# Reading the interface of a minibinder against cyclopropane-fatty-acyl-phospholipid synthase

The target, cyclopropane-fatty-acyl-phospholipid synthase: MKGIDHVAGYTYHGRKGEVANAFRYSIDYVMFDAEAEVQGPRLFSRNGRNFTGVQDSDHGGPPKEGRGAPWAREVLEAHQIRAEGQLLLLTQPRMLGHVFNPVSFWLAHDAQDNLIAVIAEVSNTFGDRHSYLCAKPDLAPITAGDRLEATKVFHVSPFQEIGGGYTFRFDIKPERVGIWIDFNGPGGGVLATLVGGREPLTDGRILRAALRRPFGARRVLALIYWQALKLKLKGARYRPRPEPPVEEVSR

The starting binder, 66 residues long: SKALLREVLEVLAEEIFQDLFFEKQKKEGNLENFWESKEWKERQKEKKEFMKVMRKIIKKIMKKLS

Folding the sequences together gives this model.
């Protein structure tokens, strides 16, 4: 792809068997070639100050200390994945310098532009990050029918690891993004989905994204902090980790 | 400004649709299914119909304020 896409959509998040407690929030993600000079609209900058933008240092390793696309290439090479096509980054951009990215994705392609590997960066508000490699054993093209058991390739956390695993499904098309995230751990299972339409990023779409944040981000953030507090107060014996939902941060 | 107010009302209408749609899916037990491409098209059609009605309401609101 050339340029930057805006992925305007929503995520749904809930514990399995507790459907009444599931919640929704709006997302505004961007997708672009992480290894190219990408021309964005006037209100968007990469590695610069603007109304909205992406910092490479937010990705590819520890939060705010990342190495960006070179790190993702090293992960692919370490796992013998020849991704000769584009390496795309799907992430929520900073807005007025602020961001919360519960999950971001590196989308690695072969020379025929097939998706063959994904690196998911799963983060929370406490500085935790767990990054996972998703690929088929034979490196065949990934389709929506493929259930990919994630392999952990990076971890930073103030908490002790308590176990569990992620399974992902990806349906990445020219017109939309669909991602299915299944976590199973000692405290039970969580299902999350991320769905959005793809359109070129424009100043108008950036401004509409800014208008959406008062309706969604504070509500979702409050729910996340409330759930984390409840687990900390009740679950000290098991020390479960908060689930990494997709959400907007407005500051 | 008048243009900003219209955009705010449209964004509000879209968020109302997403909340109504989400609650319907919760009641029907369908939260896992609507991430898929097949249901994406149907959902966009429903959103389009909802927004058509809401834009008529927004137009009436904007006329009263001019």
């Amino acid at each position: 792809m050339k340029g930057i896409d805006h992925v305007a959509g929503y995520t749904y998040h809930g514990r399995k068997g507790e459907v009444a407690n599931a919640f929704r929030y709006s997302i505004d993600y961007v997708m672009f070639d992480a290894e190219a000079e990408v021309q964005g609209p006037r209100l968007f900058s990469r590695n610069g100050r603007n109304f909205t933008g992406v910092q490479d240092s937010d990705h590819g390793g520890p939060p705010k200390e990342g190495r960006g696309a070179p790190w993702a290439r090293e992960v692919l090479e370490a796992h013998q994945i020849r991704a000769e096509g584009q390496l795309l980054l799907l992430t929520q951009p900073r807005m007025l310098g602020h961001v919360f990215n519960p999950v971001s994705f590196w989308l690695a392609h072969d020379a025929q532009d097939n998706l063959i590997a994904v690196i998911a960066e799963v983060s929370n508000t406490f500085g935790d990050r767990h990054s996972y490699l998703c690929a088929k054993p034979d490196l065949a093209p990934i389709t929506a029918g493929d259930r990919l058991e994630a392999t952990k390739v990076f971890h930073v956390s103030p908490f002790q690891e308590i176990g569990g695993g992620y399974t992902f499904r990806f349906d990445i098309k020219p017109e939309r993004v669909g991602i299915w995230i299944d976590f199973n751990g000692p405290g039970g299972g969580v299902l999350a989905t991320l769905v959005g339409g793809r359109e070129p990023l424009t100043d108008g779409r950036i401004l509409r994204a800014a208008l959406r944040r008062p309706f969604g981000a504070r509500r979702v953030l409050a729910l996340i902090y409330w759930q984390a507090l409840k687990l900390k107060l009740k679950g000290a014996r098991y020390r479960p980790r908060p689930e990494p939902p997709v959400e907007e941060v407005s500051r | 400004s008048k243009a900003l107010l219209r955009e705010v009302l449209e964004v509000l209408a879209e968020e109302i649709f997403q909340d109504l749609f989400f609650e319907k899916q919760k009641k029907e037990g369908n939260l896992e299914n609507f991430w898929e491409s097949k249901e994406w098209k149907e959902r966009q059609k429903e959103k389009k119909e909802f927004m058509k009605v809401m834009r008529k309401i927004i137009k009436k609101i904007m006329k009263k304020l001019s």

The binder is two helices joined by a loop. Helix 1 runs from a helical patch of the target, around R208, L211 and R212, to strands bearing target Y10, Y12 and R24. The loop and the start of helix 2 lie on a sheet surface that includes target R176, W180 and V195. Every structure and every change in binding here is computed, not measured.

## 1. F22Y

Scored against the target, F22Y shows essentially no change in predicted affinity. The phenylalanine lies against target Y12, A22, F23 and R24, while the tyrosine sits against Y10 and R24. Either ring seems to serve, and the starting design stays.

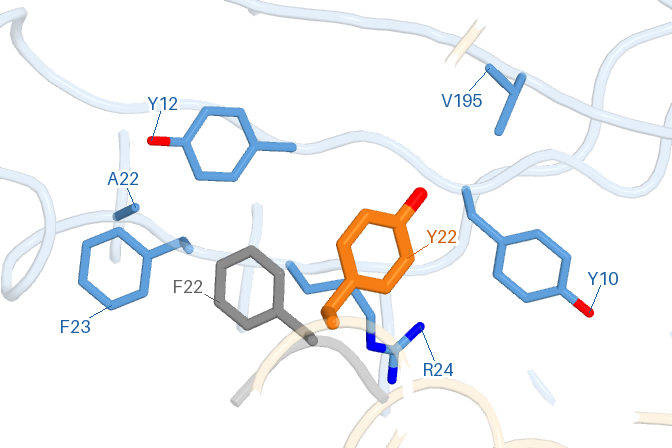
F22Y, with the old side chain gray, the new one orange, and target residues including Y10, Y12 and R24 blue. Each close-up shows one of several predicted models, with close polar atoms joined by dashes; the text counts only contacts that most of the models share.

## 2. E7R+L12K+W40K

In mutant E7R+L12K+W40K, predicted binding is greatly diminished. The model cannot place this binder reliably, so only the old contacts guide us. Binder E7 pairs with target R208, which an arginine would likely repel, and W40 covers target R176, V195 and G197. Binder L12 has no consistent partner. The three effects cannot be separated.

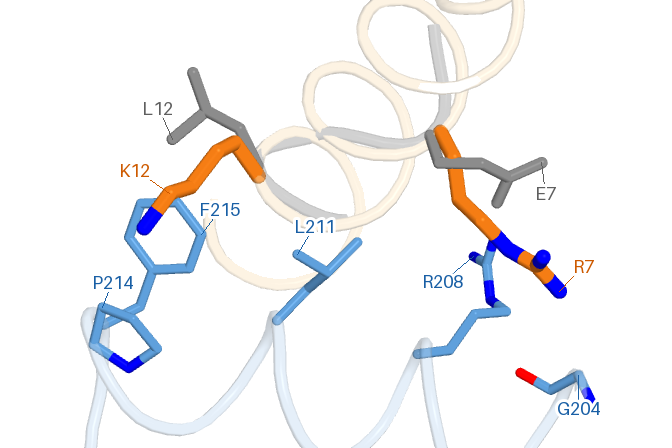
L12K and E7R laid onto the earlier design's pose, near target R208, L211 and F215.

## 3. D19N+E36D+R43H

My prediction is that D19N+E36D+R43H weakens binding severely. Again no reliable pose emerges. Neutralizing D19 would cost its salt bridge to target R24, and histidine may not reproduce the hydrogen bond and packing of R43 on target Y10. Binder E36 only grazes the target to begin with.

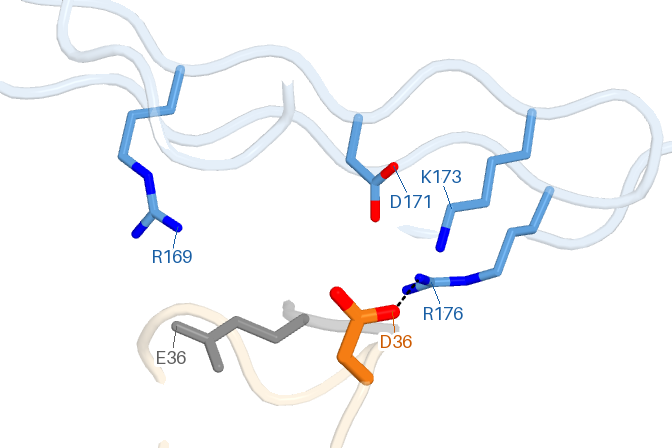
E36D near target R169, D171, K173 and R176.

## 4. E15Q+E36D

The E15Q+E36D variant is expected to bind more tightly than the start, and it becomes the best design so far. Position 15 actually gives up a salt bridge to target R24 and a hydrogen bond to target S26, while D36 stays peripheral. The binder shifts, bringing its L31, E32 and W35 against target V19, W180 and F170, respectively. That reseating may explain the gain, though other contacts are lost and neither mutation can be credited alone.

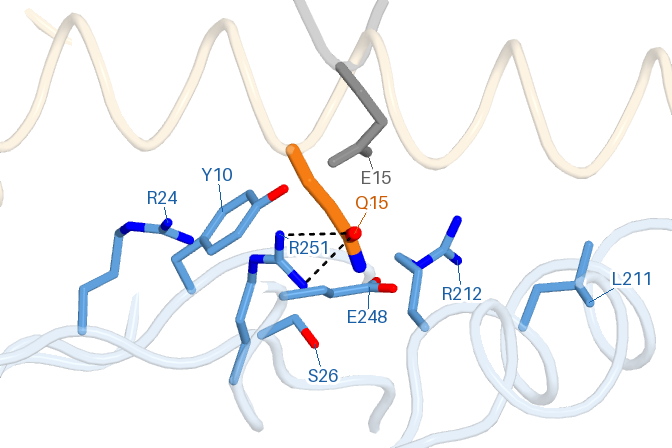
E15Q among target Y10, R24, S26, L211 and R212.

## 5. Q18D+F34L+S37E

Variant Q18D+F34L+S37E shows a computed gain in affinity, and all three mutations are carried forward. L34 keeps the contact with target Y12 and adds a backbone hydrogen bond to target Y10, from which position 18 withdraws. E37 reaches farther than serine and forms a salt bridge with target K173. These additions plausibly outweigh placing an acid near target D171 and E175.

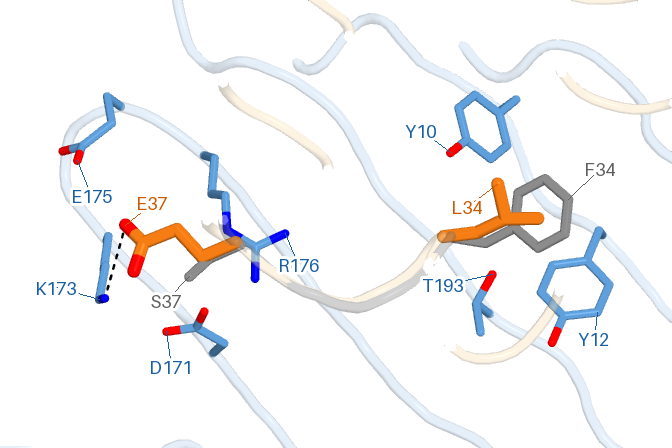
S37E and F34L with target Y10, Y12, D171, K173 and E175.

## 6. E39T

With E39T, modelled binding is enhanced, making this the best design so far. Neither side chain holds a contact with the target. Elsewhere, binder W40 picks up target G196, while F22 and K26 lose target A22 and A20, respectively. The contacts do not explain the gain, which may be indirect.

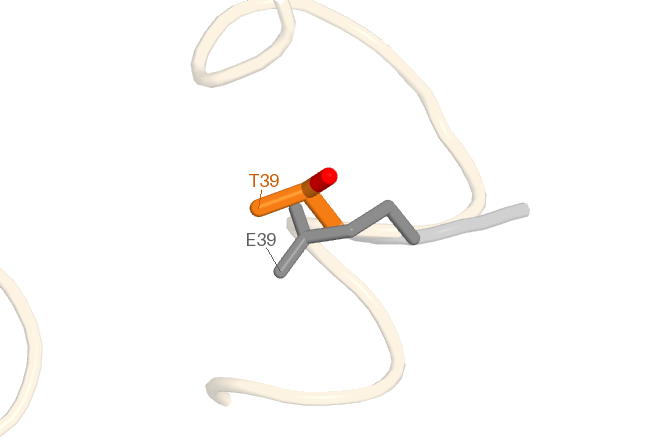
E39T, with no target residue close enough to draw.

## 7. E14Q+Q15R

I expect E14Q+Q15R to weaken binding, so it is set aside. R15 gains a hydrogen bond to the backbone of target R212, but Q14 loses the salt bridge to target R208. Removing an acid and adding a base probably suits this arginine-rich patch poorly.

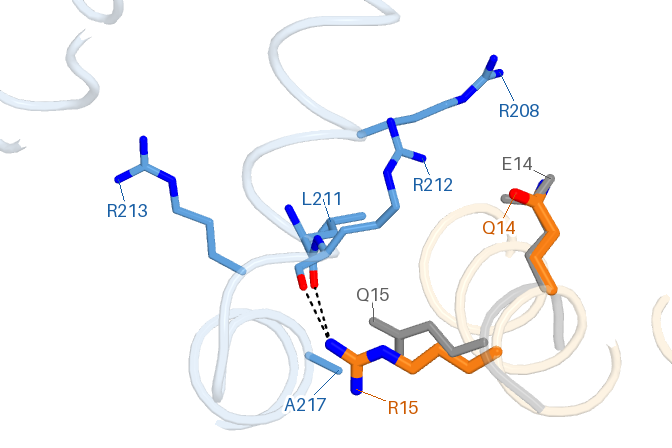
Q15R and E14Q beside target R208, L211 and R212.

## 8. E10F+K64H

E10F+K64H should, by prediction, bind about as well as the best design so far, and it is not kept. F10 rests against target R208 in place of a salt bridge, and binder E14 switches from target R208 to R212. Position 64 has no steady partner either way. The charge at position 10 appears dispensable.

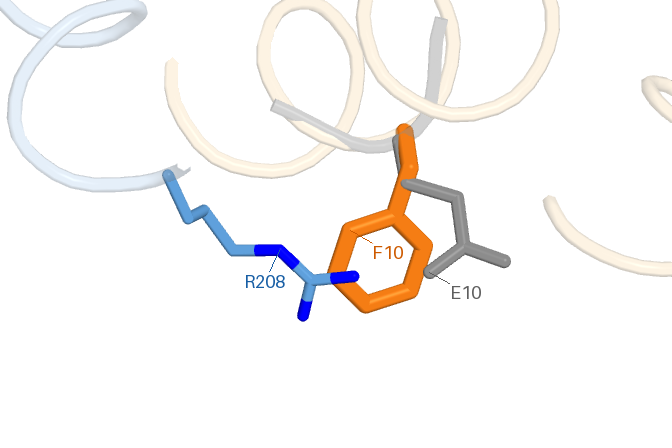
E10F beside target R208.

## 9. D18Q+E37H+R43I

For D18Q+E37H+R43I, the calculation gives a large loss in affinity. H37 exchanges the salt bridge to target K173 for packing and hydrogen bonds to target E175 and R176. Q18 settles against target Y10 and R24, but I43 hardly reaches that tyrosine and binder L34 leaves it. The lost ion pair and the rearrangement around target Y10 are both plausible causes.

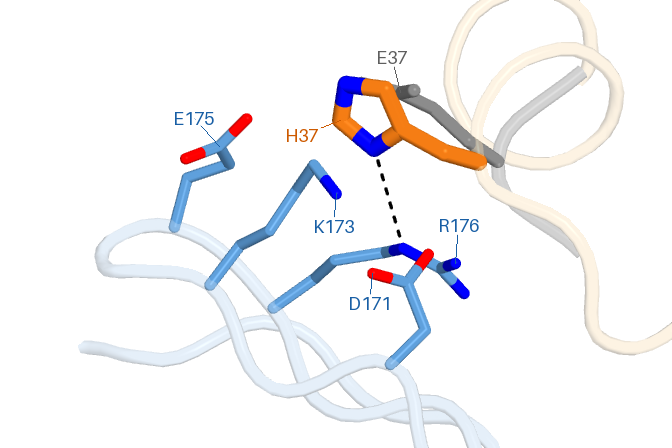
E37H with target D171, K173, E175 and R176.

## 10. L34Y

In mutant L34Y, computed binding is diminished. Tyrosine keeps target Y10 and Y12 and adds R24, yet binder W35 loses target D171 and binder L4 loses target V220. The larger side chain may disturb how the rest of the binder sits.

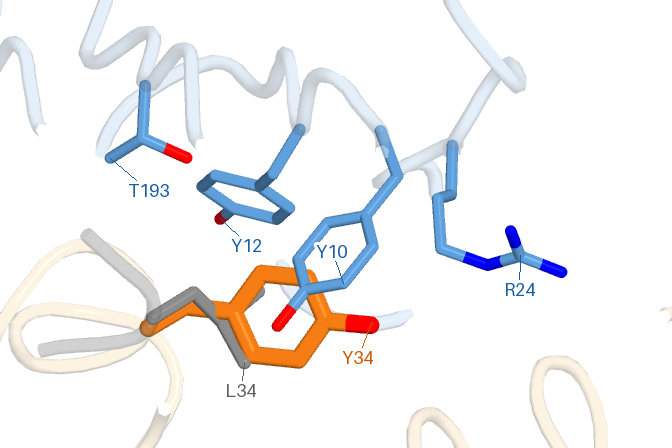
L34Y with target Y10, Y12, R24 and T193.

## 11. L5Y+D19W+R43W

My prediction for L5Y+D19W+R43W is weaker binding. W43 lies on target Y10 and V195, but W19 cannot keep the salt bridge to target R24, and Y5 loses the leucine's contact with target I224. The added aromatic surface apparently fails to repay those losses.

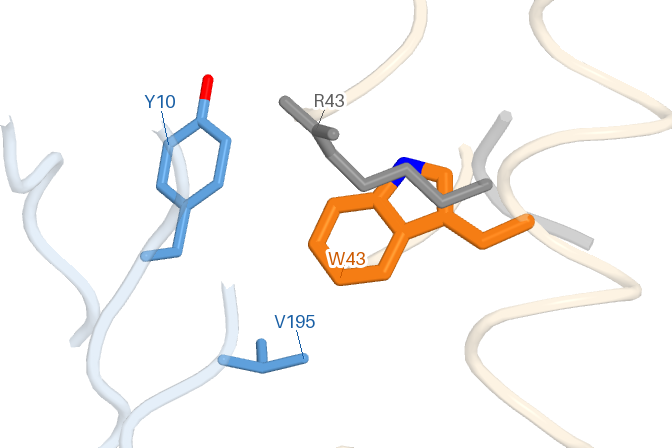
R43W beside target Y10 and V195.

## 12. L9Y+L12F+F22R

The L9Y+L12F+F22R variant is expected to bind far less tightly than the best design so far. R22 loses the ring's contact with target Y12 and puts a positive charge beside target R24, which makes repulsion a likely contributor. However, the pose also shifts and F12 meets target A222, while position 9 stays off the interface.

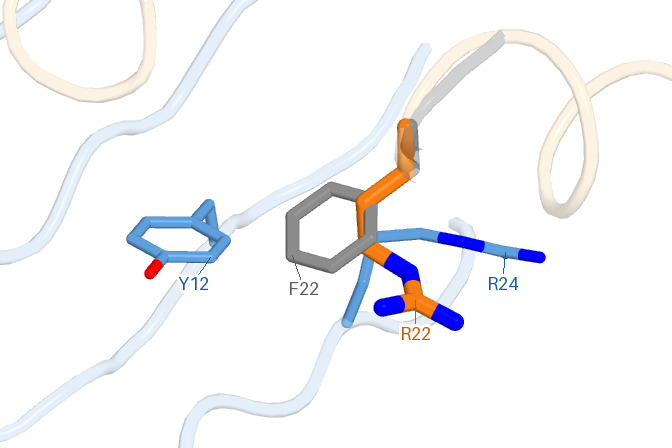
F22R near target Y12 and R24, with the old binder laid onto the new pose.

## 13. E7L+D18M+R43F

Scored against the target, E7L+D18M+R43F shows a large predicted loss in affinity. L7 lies against target R208 and L211, M18 against target Y10 and R24, and F43 against that same tyrosine. But the salt bridge from E7 is gone, and binder W35 slips off target A144 and R169. Nonpolar contact seems a poor substitute for these charged side chains as a group.

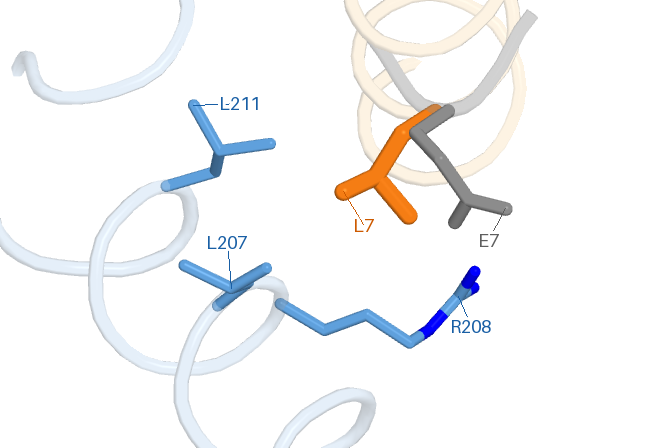
E7L with target L207, R208 and L211.

## 14. W40Y

With W40Y, predicted binding is diminished. Both rings touch target R176, V195, G196 and G197, so the partners alone do not explain it. The larger indole probably covers this flat, glycine-rich stretch of strand more fully.

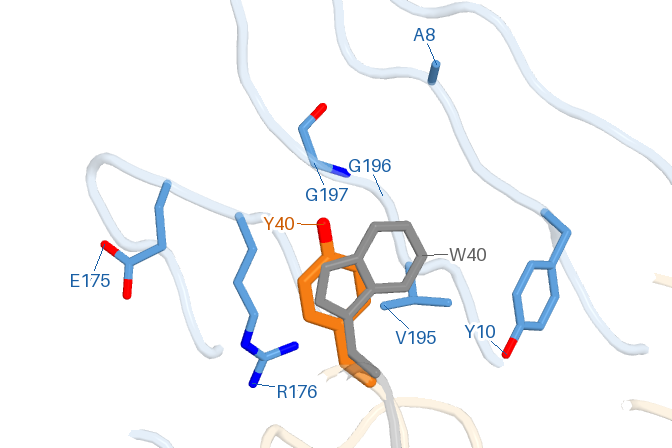
W40Y with target R176, V195, G196 and G197.

## 15. E32M+W35V

I expect E32M+W35V to weaken binding sharply. M32 touches target L191, as the glutamate does. V35 retains the backbone hydrogen bond to target R176 and some sheet packing, but loses target A144, R169, D171 and I179. The missing indole is the likelier cause, although it is not tested alone.

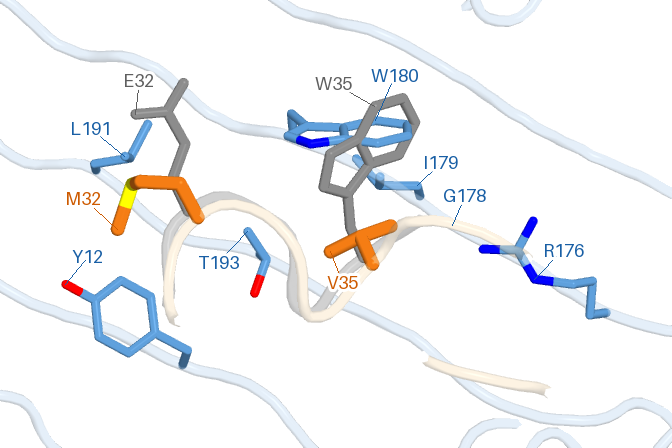
W35V and E32M with target R176, G178, W180, L191 and T193.

## 16. L5F+W40D

L5F+W40D should, in the model, bind less tightly than the best design so far. D40 forms a salt bridge with target R176 and still touches V195, but uncovers target G196 and G197. F5 loses target I224, as tyrosine does at this position. The new ion pair seems insufficient to replace the lost packing.

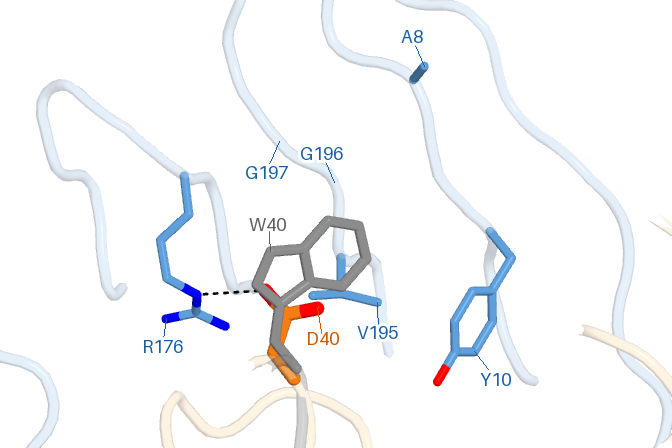
W40D with target R176, V195, G196 and G197.

## 17. E10K+R43P

Variant E10K+R43P shows a large computed loss in affinity. K10 gives up the salt bridge to target R208, P43 leaves target Y10, and the pose shifts. Since phenylalanine is tolerated at position 10, losing that acid is unlikely to be the whole cause. A positive charge near the arginine, or a proline distorting helix 2, could account for it.

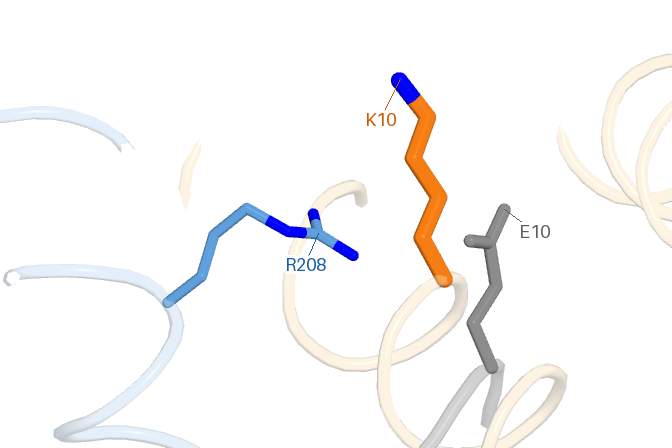
E10K beside target R208.

## What this target wants

The best design overall is mutant 6, carrying E15Q+Q18D+F34L+E36D+S37E+E39T. It is predicted to bind far better than the start, with a confidently modelled interface.

Its sequence: SKALLREVLEVLAEQIFDDLFFEKQKKEGNLENLWDEKTWKERQKEKKEFMKVMRKIIKKIMKKLS

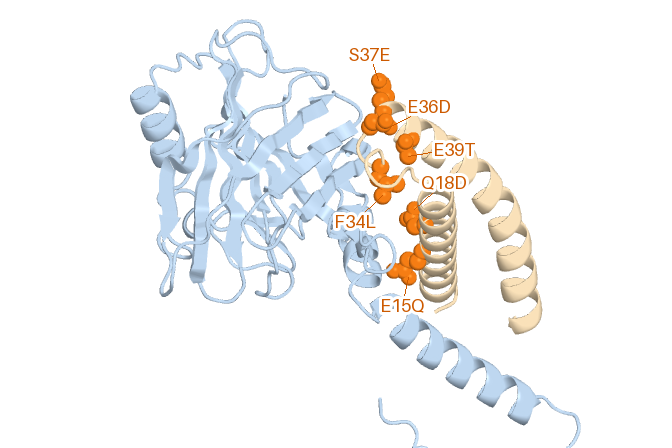
The final complex, with the target pale blue, the binder pale orange, and side chains that differ from the start as orange spheres.

The predictions favor tryptophans at binder positions 35 and 40, spread across the target's sheet. Around target Y10, Y12 and R24, they favor an aromatic ring at binder position 22 and leucine over tyrosine at 34. Binder L4, L5, V8 and V11 supply aliphatic packing against the target's helical patch.

Acids line this interface: binder E7 and E14 face target R208, D19 faces target R24, and E37 faces target K173. Their support comes from combined mutations, and not every salt bridge is needed, as positions 10 and 15 show. The preferred design also has D18, T39 and R43. Every mutant replacing that arginine fares worse, though always alongside other changes.

The predictions argue against shrinking either tryptophan, bringing positive charge up to the target's arginines, or trading several charged side chains for hydrophobic ones simply to add contact.